# A minibinder for a carboxypeptidase regulatory-like domain

The target is a carboxypeptidase regulatory-like domain-containing protein from Planctomycetaceae. The site combines an exposed, acidic strand and loop with a neighboring patch of hydrophobic and basic side chains.

Target sequence: MNNGTLKNGSRFSVPSCLLWLALSAIAGCWGGSGALPYERAAVSGTVTWKGSPLESGMIRFVPDTEVIKGQVAGKPVFGRIENGNYQIPADKGPTVGKNRVEITSYRKTGKKRQEEDSVIEEQVQFLPDNYNTNSSLTADVTAGENAINFDL

Starting binder, 71 residues: MKEIRVYEVEKPKGDIVFIFIFEVDEDSKKVKLLDFLGYDKKDEFYDFDDIKGSEEFKKNYEKLLKYLKKL

Structure prediction before any mutation:
């Protein structure tokens, strides 16, 4: 059963940060060429909605640090919120520094349709847009482990 | 009038689930992709730039556009 791994340069793995440790020892760092350096950290915490745990959702950390030559270091990362809790381990965690935070909770409408070999299902955003599309939520992520809670 | 539409696209036997967020202008019938995310069914989220370039993203995005044109 072939399962869709993302095929784009996500194989980063290959020419990039892993094998080429030996190459980098000789020629220095090739894995970060052309990109600003950044450090990742672990984050975890709680998310409540009107005083109760957010039953399910997603939390997105978007790097929002100093712009250098038109770039912000790091990449957006996601975590799943389940029963009001989320956890993103350090190796997949957000960029150390200031982050803008988006919290979403998509709810299935039950409207779904088969389109070729796929199922398309309509969803609605349960949370107000000021927590996602127009979010003003922020987080200061420090090296190591972070506990960051959101009361919506 | 512009509205936000959210769609999940999944192959039953596939590993990846995509969520696409669109702005739909009901008057002009124009559709604009605002955001997307992809995750495997083990809840690992993929790098945004890596997902965007993938063959699976392209296929699922095109299927969704086909569906939206029927609206």
């Amino acid at each position: 059963m072939n399962n869709g791994t993302l095929k784009n340069g996500s194989r980063f793995s290959v020419p990039s940060c892993l094998l080429w440790l030996a190459l980098s020892a000789i020629a220095g760092c090739w894995g970060g060429s052309g990109a600003l350096p950044y450090e990742r950290a672990a984050v975890s915490g709680t998310v409540t909605w009107k005083g109760s745990p957010l039953e399910s959702g997603m939390i997105r950390f978007v790097p929002d640090t100093e712009v250098i030559k038109g770039q912000v270091a790091g990449k957006p990362v996601f975590g799943r919120i389940e029963n009001g809790n989320y956890q993103i381990p350090a190796d997949k965690g957000p960029t150390v520094g200031k982050n803008r935070v988006e919290i979403t909770s998509y709810r299935k409408t039950g409207k779904k349709r088969q389109e070729e070999d796929s199922v398309i299902e309509e969803q609605v955003q349960f949370l107000p847009d000021n927590y996602n599309t127009n979010s003003s939520l922020t987080a200061d992520v420090t090296a190591g482990e972070n506990a960051i809670n959101f009361d919506l | 009038m512009k509205e936000i539409r959210v769609y999940e696209v999944e192959k039953p036997k596939g590993d990846i689930v995509f969520i696409f967020i669109f702005e739909v202008d009901e008057d002009s019938k124009k559709v604009k992709l605002l955001d997307f995310l992809g995750y495997d069914k083990k809840d690992e989220f993929y790098d945004f730039d890596d997902i965007k370039g993938s063959e699976e993203f392209k296929k699922n995005y095109e299927k969704l556009l086909k569906y939206l044109k029927k609206l």

All structures and binding outcomes here are computed predictions, not measurements.

At the start, the binder's first strand pairs with target V119, E121 and Q123, and its second helix lies against the target stretch from R113 to I120. Its third strand and following loop cover target M58, F78 and nearby charges. Each step makes changes to the incumbent, the best binder so far.

## The paired strands

Step 1 scores R5L, E8K and K63L against the incumbent, and predicted binding is about equivalent. On the first strand, K8 turns a repulsion with target E121 into a salt bridge but loses a hydrogen bond to target Q123. L5 only grazes the target. On the helix, L63 gives up polar bonds to target D117 and S118 and adds packing on E115. Gains and losses may cancel, and the incumbent stays.

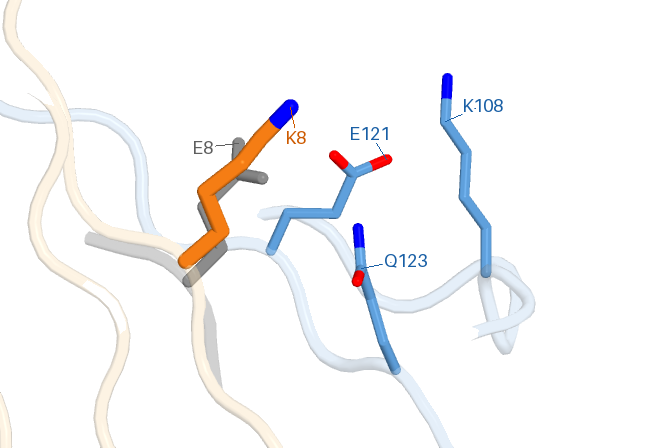
E8K near target E121 and Q123, with the old side chain gray, the new one orange and target residues blue. Here and below, any dashes link polar atoms that lie close in one sampled model; some don't hold up in repeat predictions, and the text doesn't count them.

Step 2 brings E8Q, E56F and Y67F, which the model says likely have little effect on binding. Q8 removes the repulsion with target E121 and keeps its hydrogen bonds. On the helix, F56 reaches target S118, while F67 loses target I120 and only brushes R113. The set is not kept.

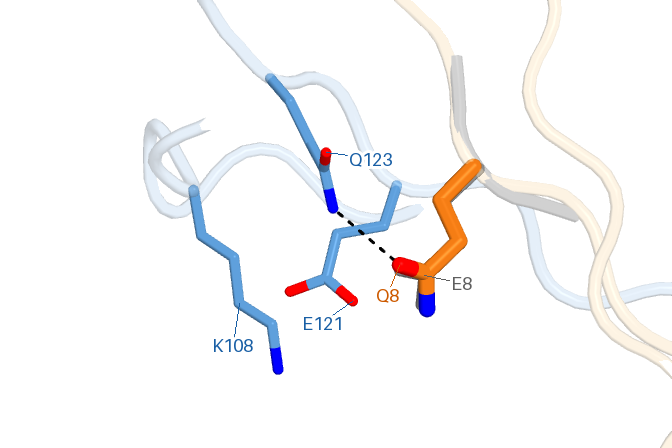
E8Q beside target K108, E121 and Q123.

In step 3, modeling Y7P, K13L and E56K greatly destabilizes the complex, leaving no reliable pose. Y7 rests on target I120 and E122, whereas the other positions have no steady contact. Proline removes that ring and fits poorly within a strand, making it the likeliest cause.

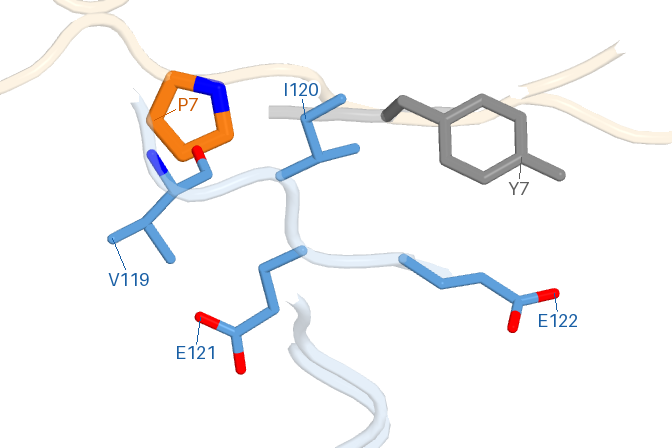
Y7P laid onto the earlier pose, beside target V119 through E122.

## The third strand and its surroundings

After step 4's L37K, D50L and K70E, the binder is predicted to hold far more loosely than the incumbent. L37 covers target M58 and F78; lysine retains only F78 and brings charge to a hydrophobic patch, probably at a cost. E70 swaps a salt bridge with target E115 for one with R113, and position 50 stays out of contact.

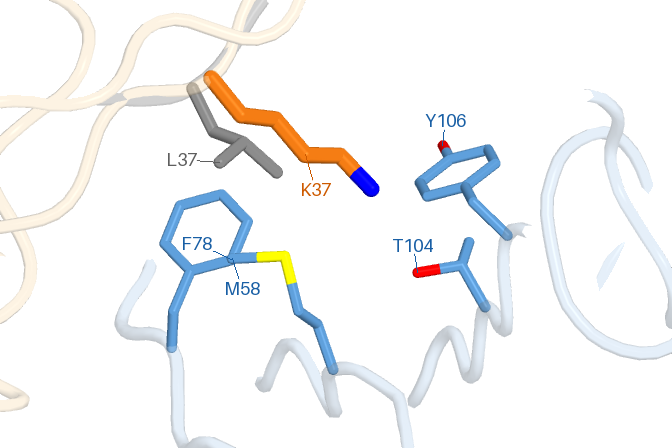
L37K near target M58, F78 and Y106.

Should step 5's F48R and S54A be made, recognition is expected to deteriorate. Neither position touches the target steadily, before or after. The pose shifts and binder D47 stops packing on target K75, but the contacts offer no clear explanation.

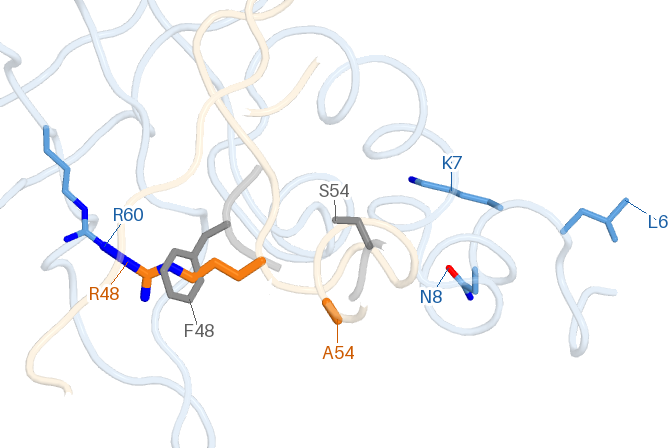
F48R and S54A, with target L6, K7, N8 and R60.

Step 6 enters D15K, D35Q and D50E, and the computed verdict is strongly destabilizing, with no dependable pose. Only D35 has steady target contacts, forming a salt bridge with target R60 despite the nearby acid E102. Neutral glutamine cannot replace that charge pairing, which may explain the loss.

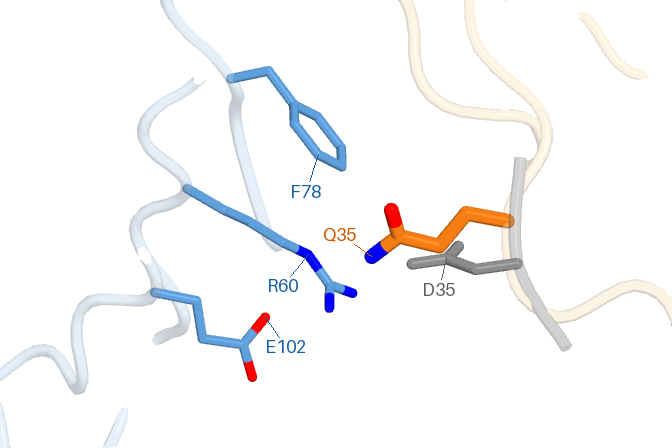
D35Q near target R60, F78 and E102.

Step 7 compares V6A, G38A and L71Q with the incumbent, and predicted binding is better. A6 keeps its packing on target Y106 and its backbone bond to Q123. A38 makes no steady contact, and Q71 skims target R113. The pose shifts, bringing binder R5 into a salt bridge with target E122. A smaller residue at position 6 may let the strands settle, though no change is isolated. All three carry forward.

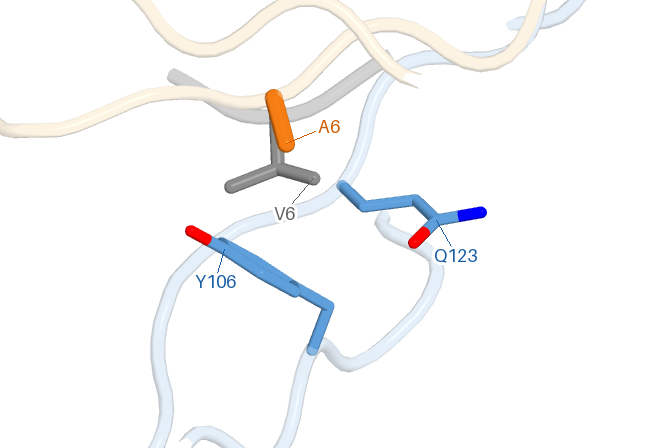
V6A beside target Y106 and Q123, with the old binder laid onto the new pose.

Step 8's L34F, F36D and G53P likely diminish binding sharply, according to the model. F34 gains packing on target T133, while binder E8 loses its hydrogen bond to target Q123. D36 and P53 have no steady contact. An acid replacing an aromatic residue, or proline replacing a flexible glycine, could disturb the binder's own fold.

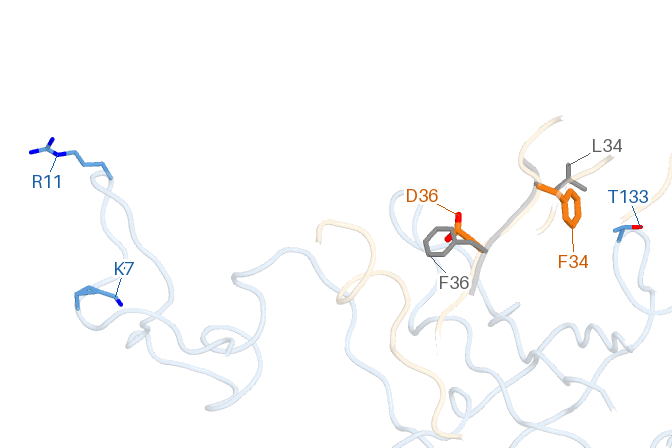
L34F and F36D, with target K7, R11 and T133.

## The helix and the hydrophobic patch

When R5L, L37V and K63L are modeled in step 9, the complex is stabilized. L5 replaces the salt bridge to target E122 with packing, and V37 still covers target M58 and F78. L63 trades bonds to target D117 and S118 for packing across E115 and E116, whose carbon stems can support a leucine. Binder Y7 gains a hydrogen bond to target E122. R5L and K63L also appear in the neutral step 1, so their value may depend on context. This variant becomes the incumbent.

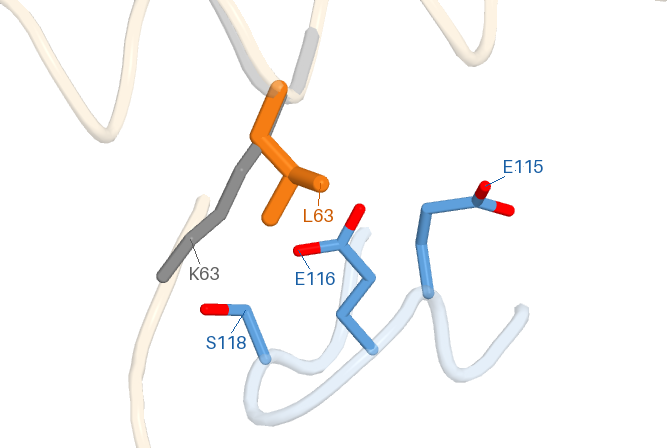
K63L near target E115, E116 and S118, with the old binder laid onto the new pose.

With step 10's F45E and Y67E, the predicted hold is far looser than the incumbent's. Loop residue F45 covers target M58, F78, G79 and R80; glutamate keeps only F78 and pairs with R60. Y67 lies across target R113, E115 and I120; glutamate pairs with R113 but sits close to the like charge of E115. Binder K66 and K70 also lose their salt bridges. The new charge pairs appear to be poor substitutes for broad aromatic packing.

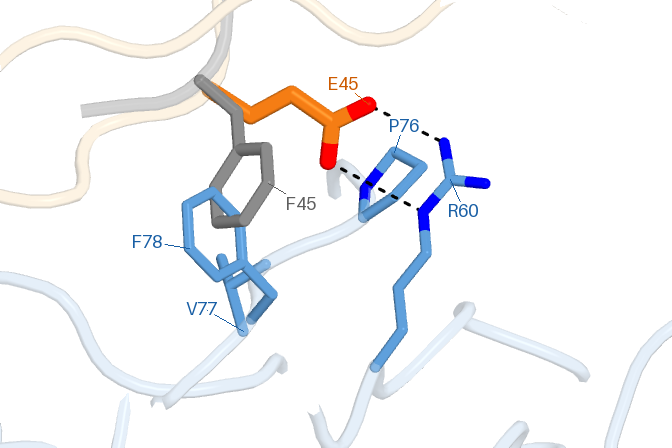
F45E near target R60 and F78, with the old binder laid onto the new pose.

If L33W, L34M and N60L are made in step 11, recognition is expected to decline. W33 loses a faint touch on target A22, M34 packs on target T133, and position 60 still just grazes target S118. These peripheral contacts do not account for the drop.

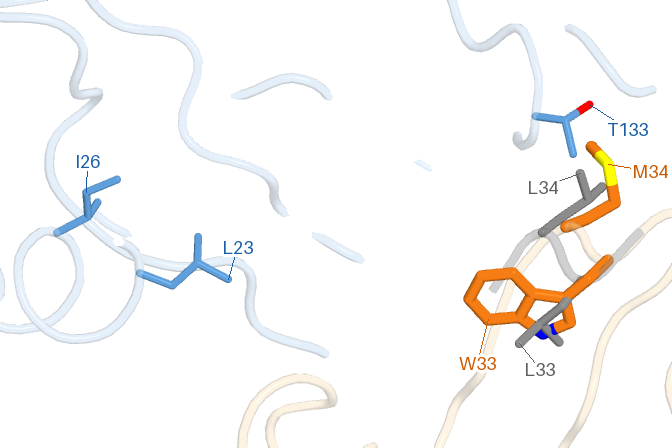
L33W and L34M, with target L23, I26 and T133.

## The end of the first strand

Step 12 enters E10A and L33I, with a computed verdict of neutral. Position 10 binds target V119 through its backbone, which alanine does equally well, and I33 has no steady contact. The incumbent stays.

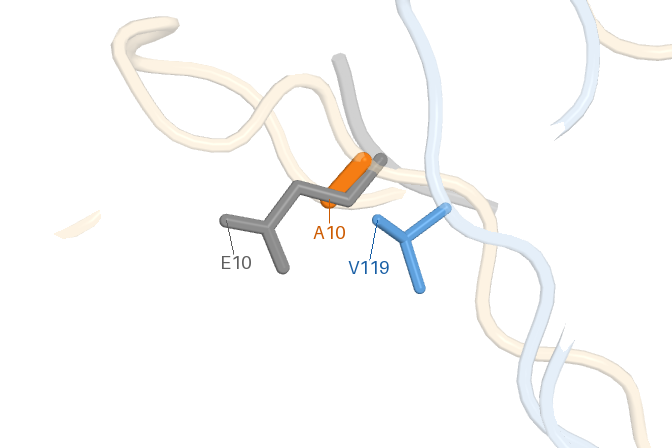
E10A opposite target V119.

Step 13 weighs P12K and L64V against the incumbent, and predicted binding is better. P12 packs on target V119; K12 instead packs on and hydrogen bonds to target Q114, and forms a backbone bond with D117. Unlike proline, lysine has a backbone NH, which plausibly helps extend the strand pairing. V64 eases away from target I120, while binder Y67 and K70 gain contacts with target R113. Both changes carry forward.

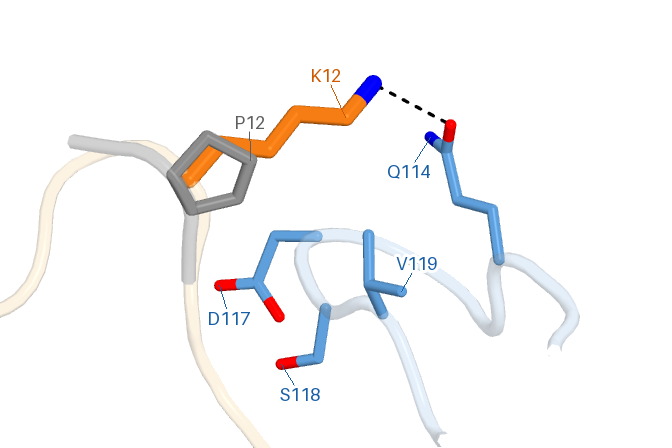
P12K beside target Q114, D117, S118 and V119.

## Side chains across both halves of the site

In step 14, the model suggests that V37I, Y39F and D43E diminish binding. I37 still covers target M58 and F78, F39 still rests on target R80, and E43 keeps the salt bridge to R80. The pose shifts, but such similar contacts leave the loss unexplained.

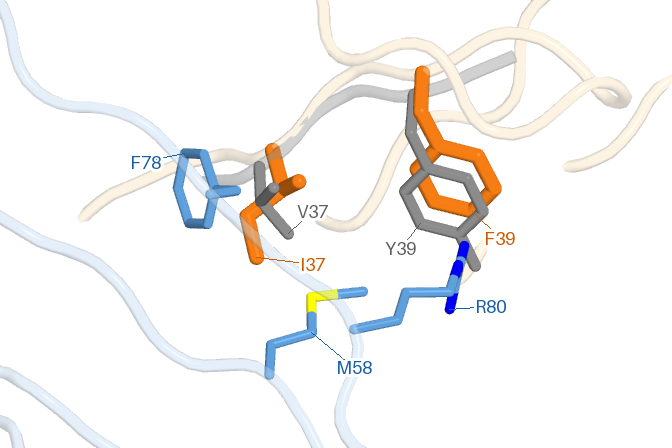
V37I and Y39F near target M58, F78 and R80.

Modeling E8Y, D43E and K70Q in step 15 destabilizes the complex. Y8 packs on target Y106 and Q123 but loses the hydrogen bond to Q123. E43 loses target R80, and Q70 exchanges the salt bridge to target E115 for a hydrogen bond to R113. D43E is shared with step 14, hinting that the shorter acid suits this loop.

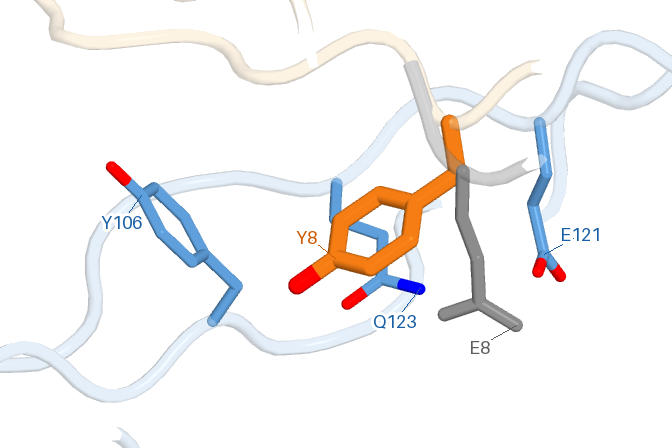
E8Y beside target Y106, E121 and Q123.

After step 16's V9I, D35F and L63K, the binder is expected to hold far more loosely. I9 adds target S118 to its contact with I120. F35 abandons the salt bridge to target R60, echoing step 6. K63 regains target D117 and S118 but leaves E115 and E116, and binder K66 and Y67 lose contacts too. Either the missing acid or the rearranged helix could be responsible.

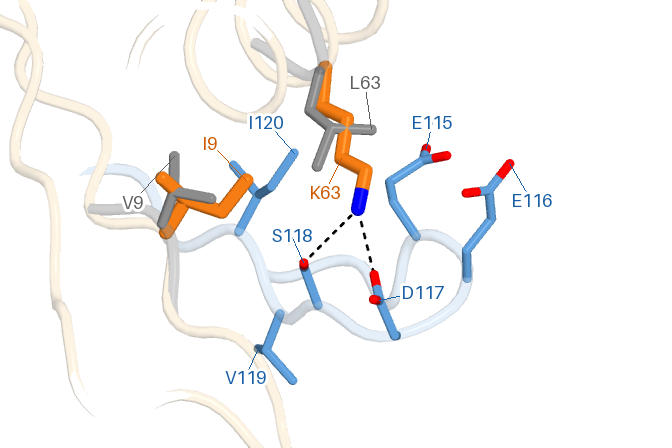
L63K and V9I along target E115 through I120, with the old binder laid onto the new pose.

Should step 17's L5F, K11R and K12I be made, predicted recognition continues about unaltered. F5 adds packing on target V124, and R11 preserves the salt bridge to target D117. I12 loses target Q114 but keeps the backbone bond to D117, suggesting that this bond matters more than the lysine side chain. The set is not kept.

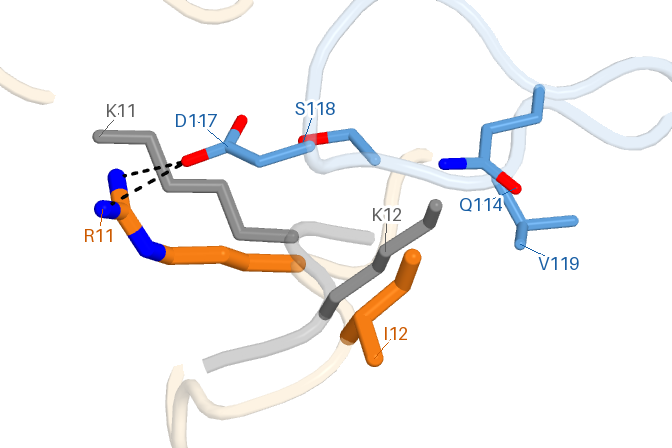
K12I and K11R near target Q114, D117 and V119.

Step 18 enters E10D, K12Y and K70Q, and the computed verdict is neutral. D10 and Y12 retain their backbone bonds to target V119 and D117, though Y12 loses Q114. Q70 again replaces the salt bridge to target E115 with a hydrogen bond to R113, so that bridge seems dispensable here. The incumbent stays.

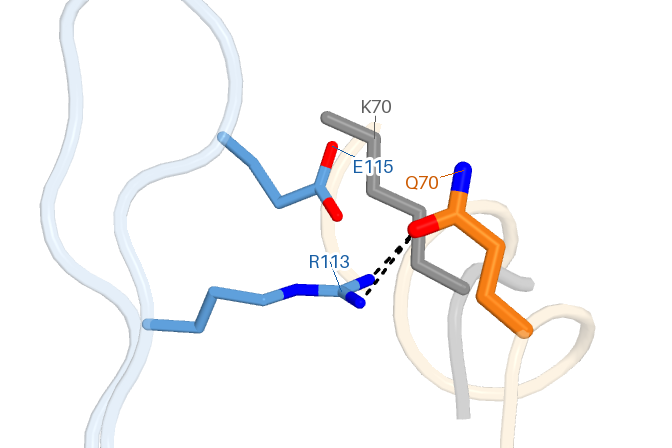
K70Q beside target R113 and E115.

Step 19 sets E8T, K11R and L63W against the incumbent, and predicted binding is far worse. T8 and R11 retain their polar bonds. W63 leaves target E116 and spreads over S118, V119 and I120 while keeping E115. Binder K66 loses its salt bridge to target E116, and L5 and A6 lose packing on target E122 and Q123. The bulky ring may push the binder out of position.

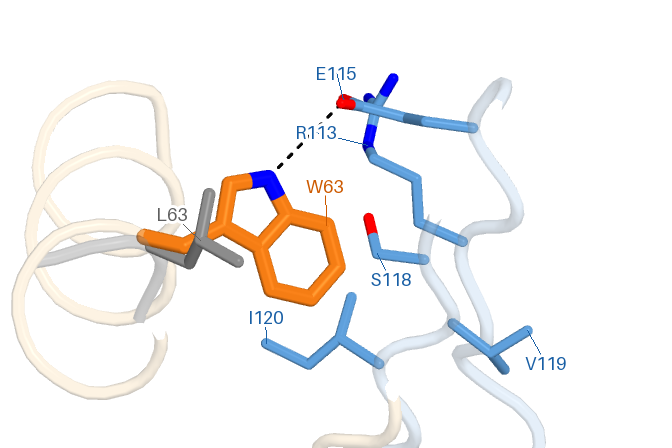
L63W near target E115, S118, V119 and I120, with the old binder laid onto the new pose.

## The assembled interface

The best design is the step 13 variant, carrying R5L, V6A, P12K, L37V, G38A, K63L, L64V and L71Q. Its modeled interface is confident, and its predicted binding is far better than the start's.

Final binder: MKEILAYEVEKKKGDIVFIFIFEVDEDSKKVKLLDFVAYDKKDEFYDFDDIKGSEEFKKNYELVLKYLKKQ

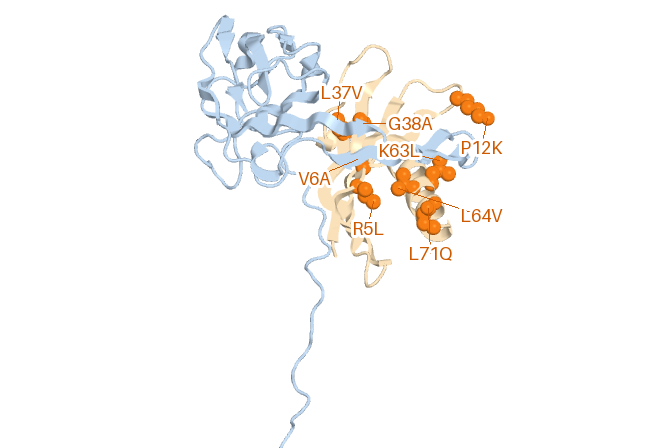
The final complex, with the target pale blue, the binder pale orange and changed side chains as orange spheres.

The predictions favor an unbroken strand pairing, with binder positions 6, 8, 10 and 12 bonded to the backbone of target Q123, E121, V119 and D117. Alanine suits position 6, Y7 covers target I120 and E122, and position 11 accepts lysine or arginine opposite target D117. Positions 10 and 12 tolerate varied side chains, though proline at 7 or 12 appears unfavorable.

Over target M58 and F78, they favor a compact hydrophobic residue at binder 37 and an aromatic at 45, flanked by D35 and D43 facing target R60 and R80. On the helix, they favor L63 against target E115 and E116, an aromatic at 67 near target R113, and lysine or glutamine at 70.

Because changes come in groups, these preferences remain inferences. The predictions argue against charges at binder 37, 45 or 67, removing the acid at 35, lengthening it at 43, and placing tryptophan at 63, even where such changes add contacts.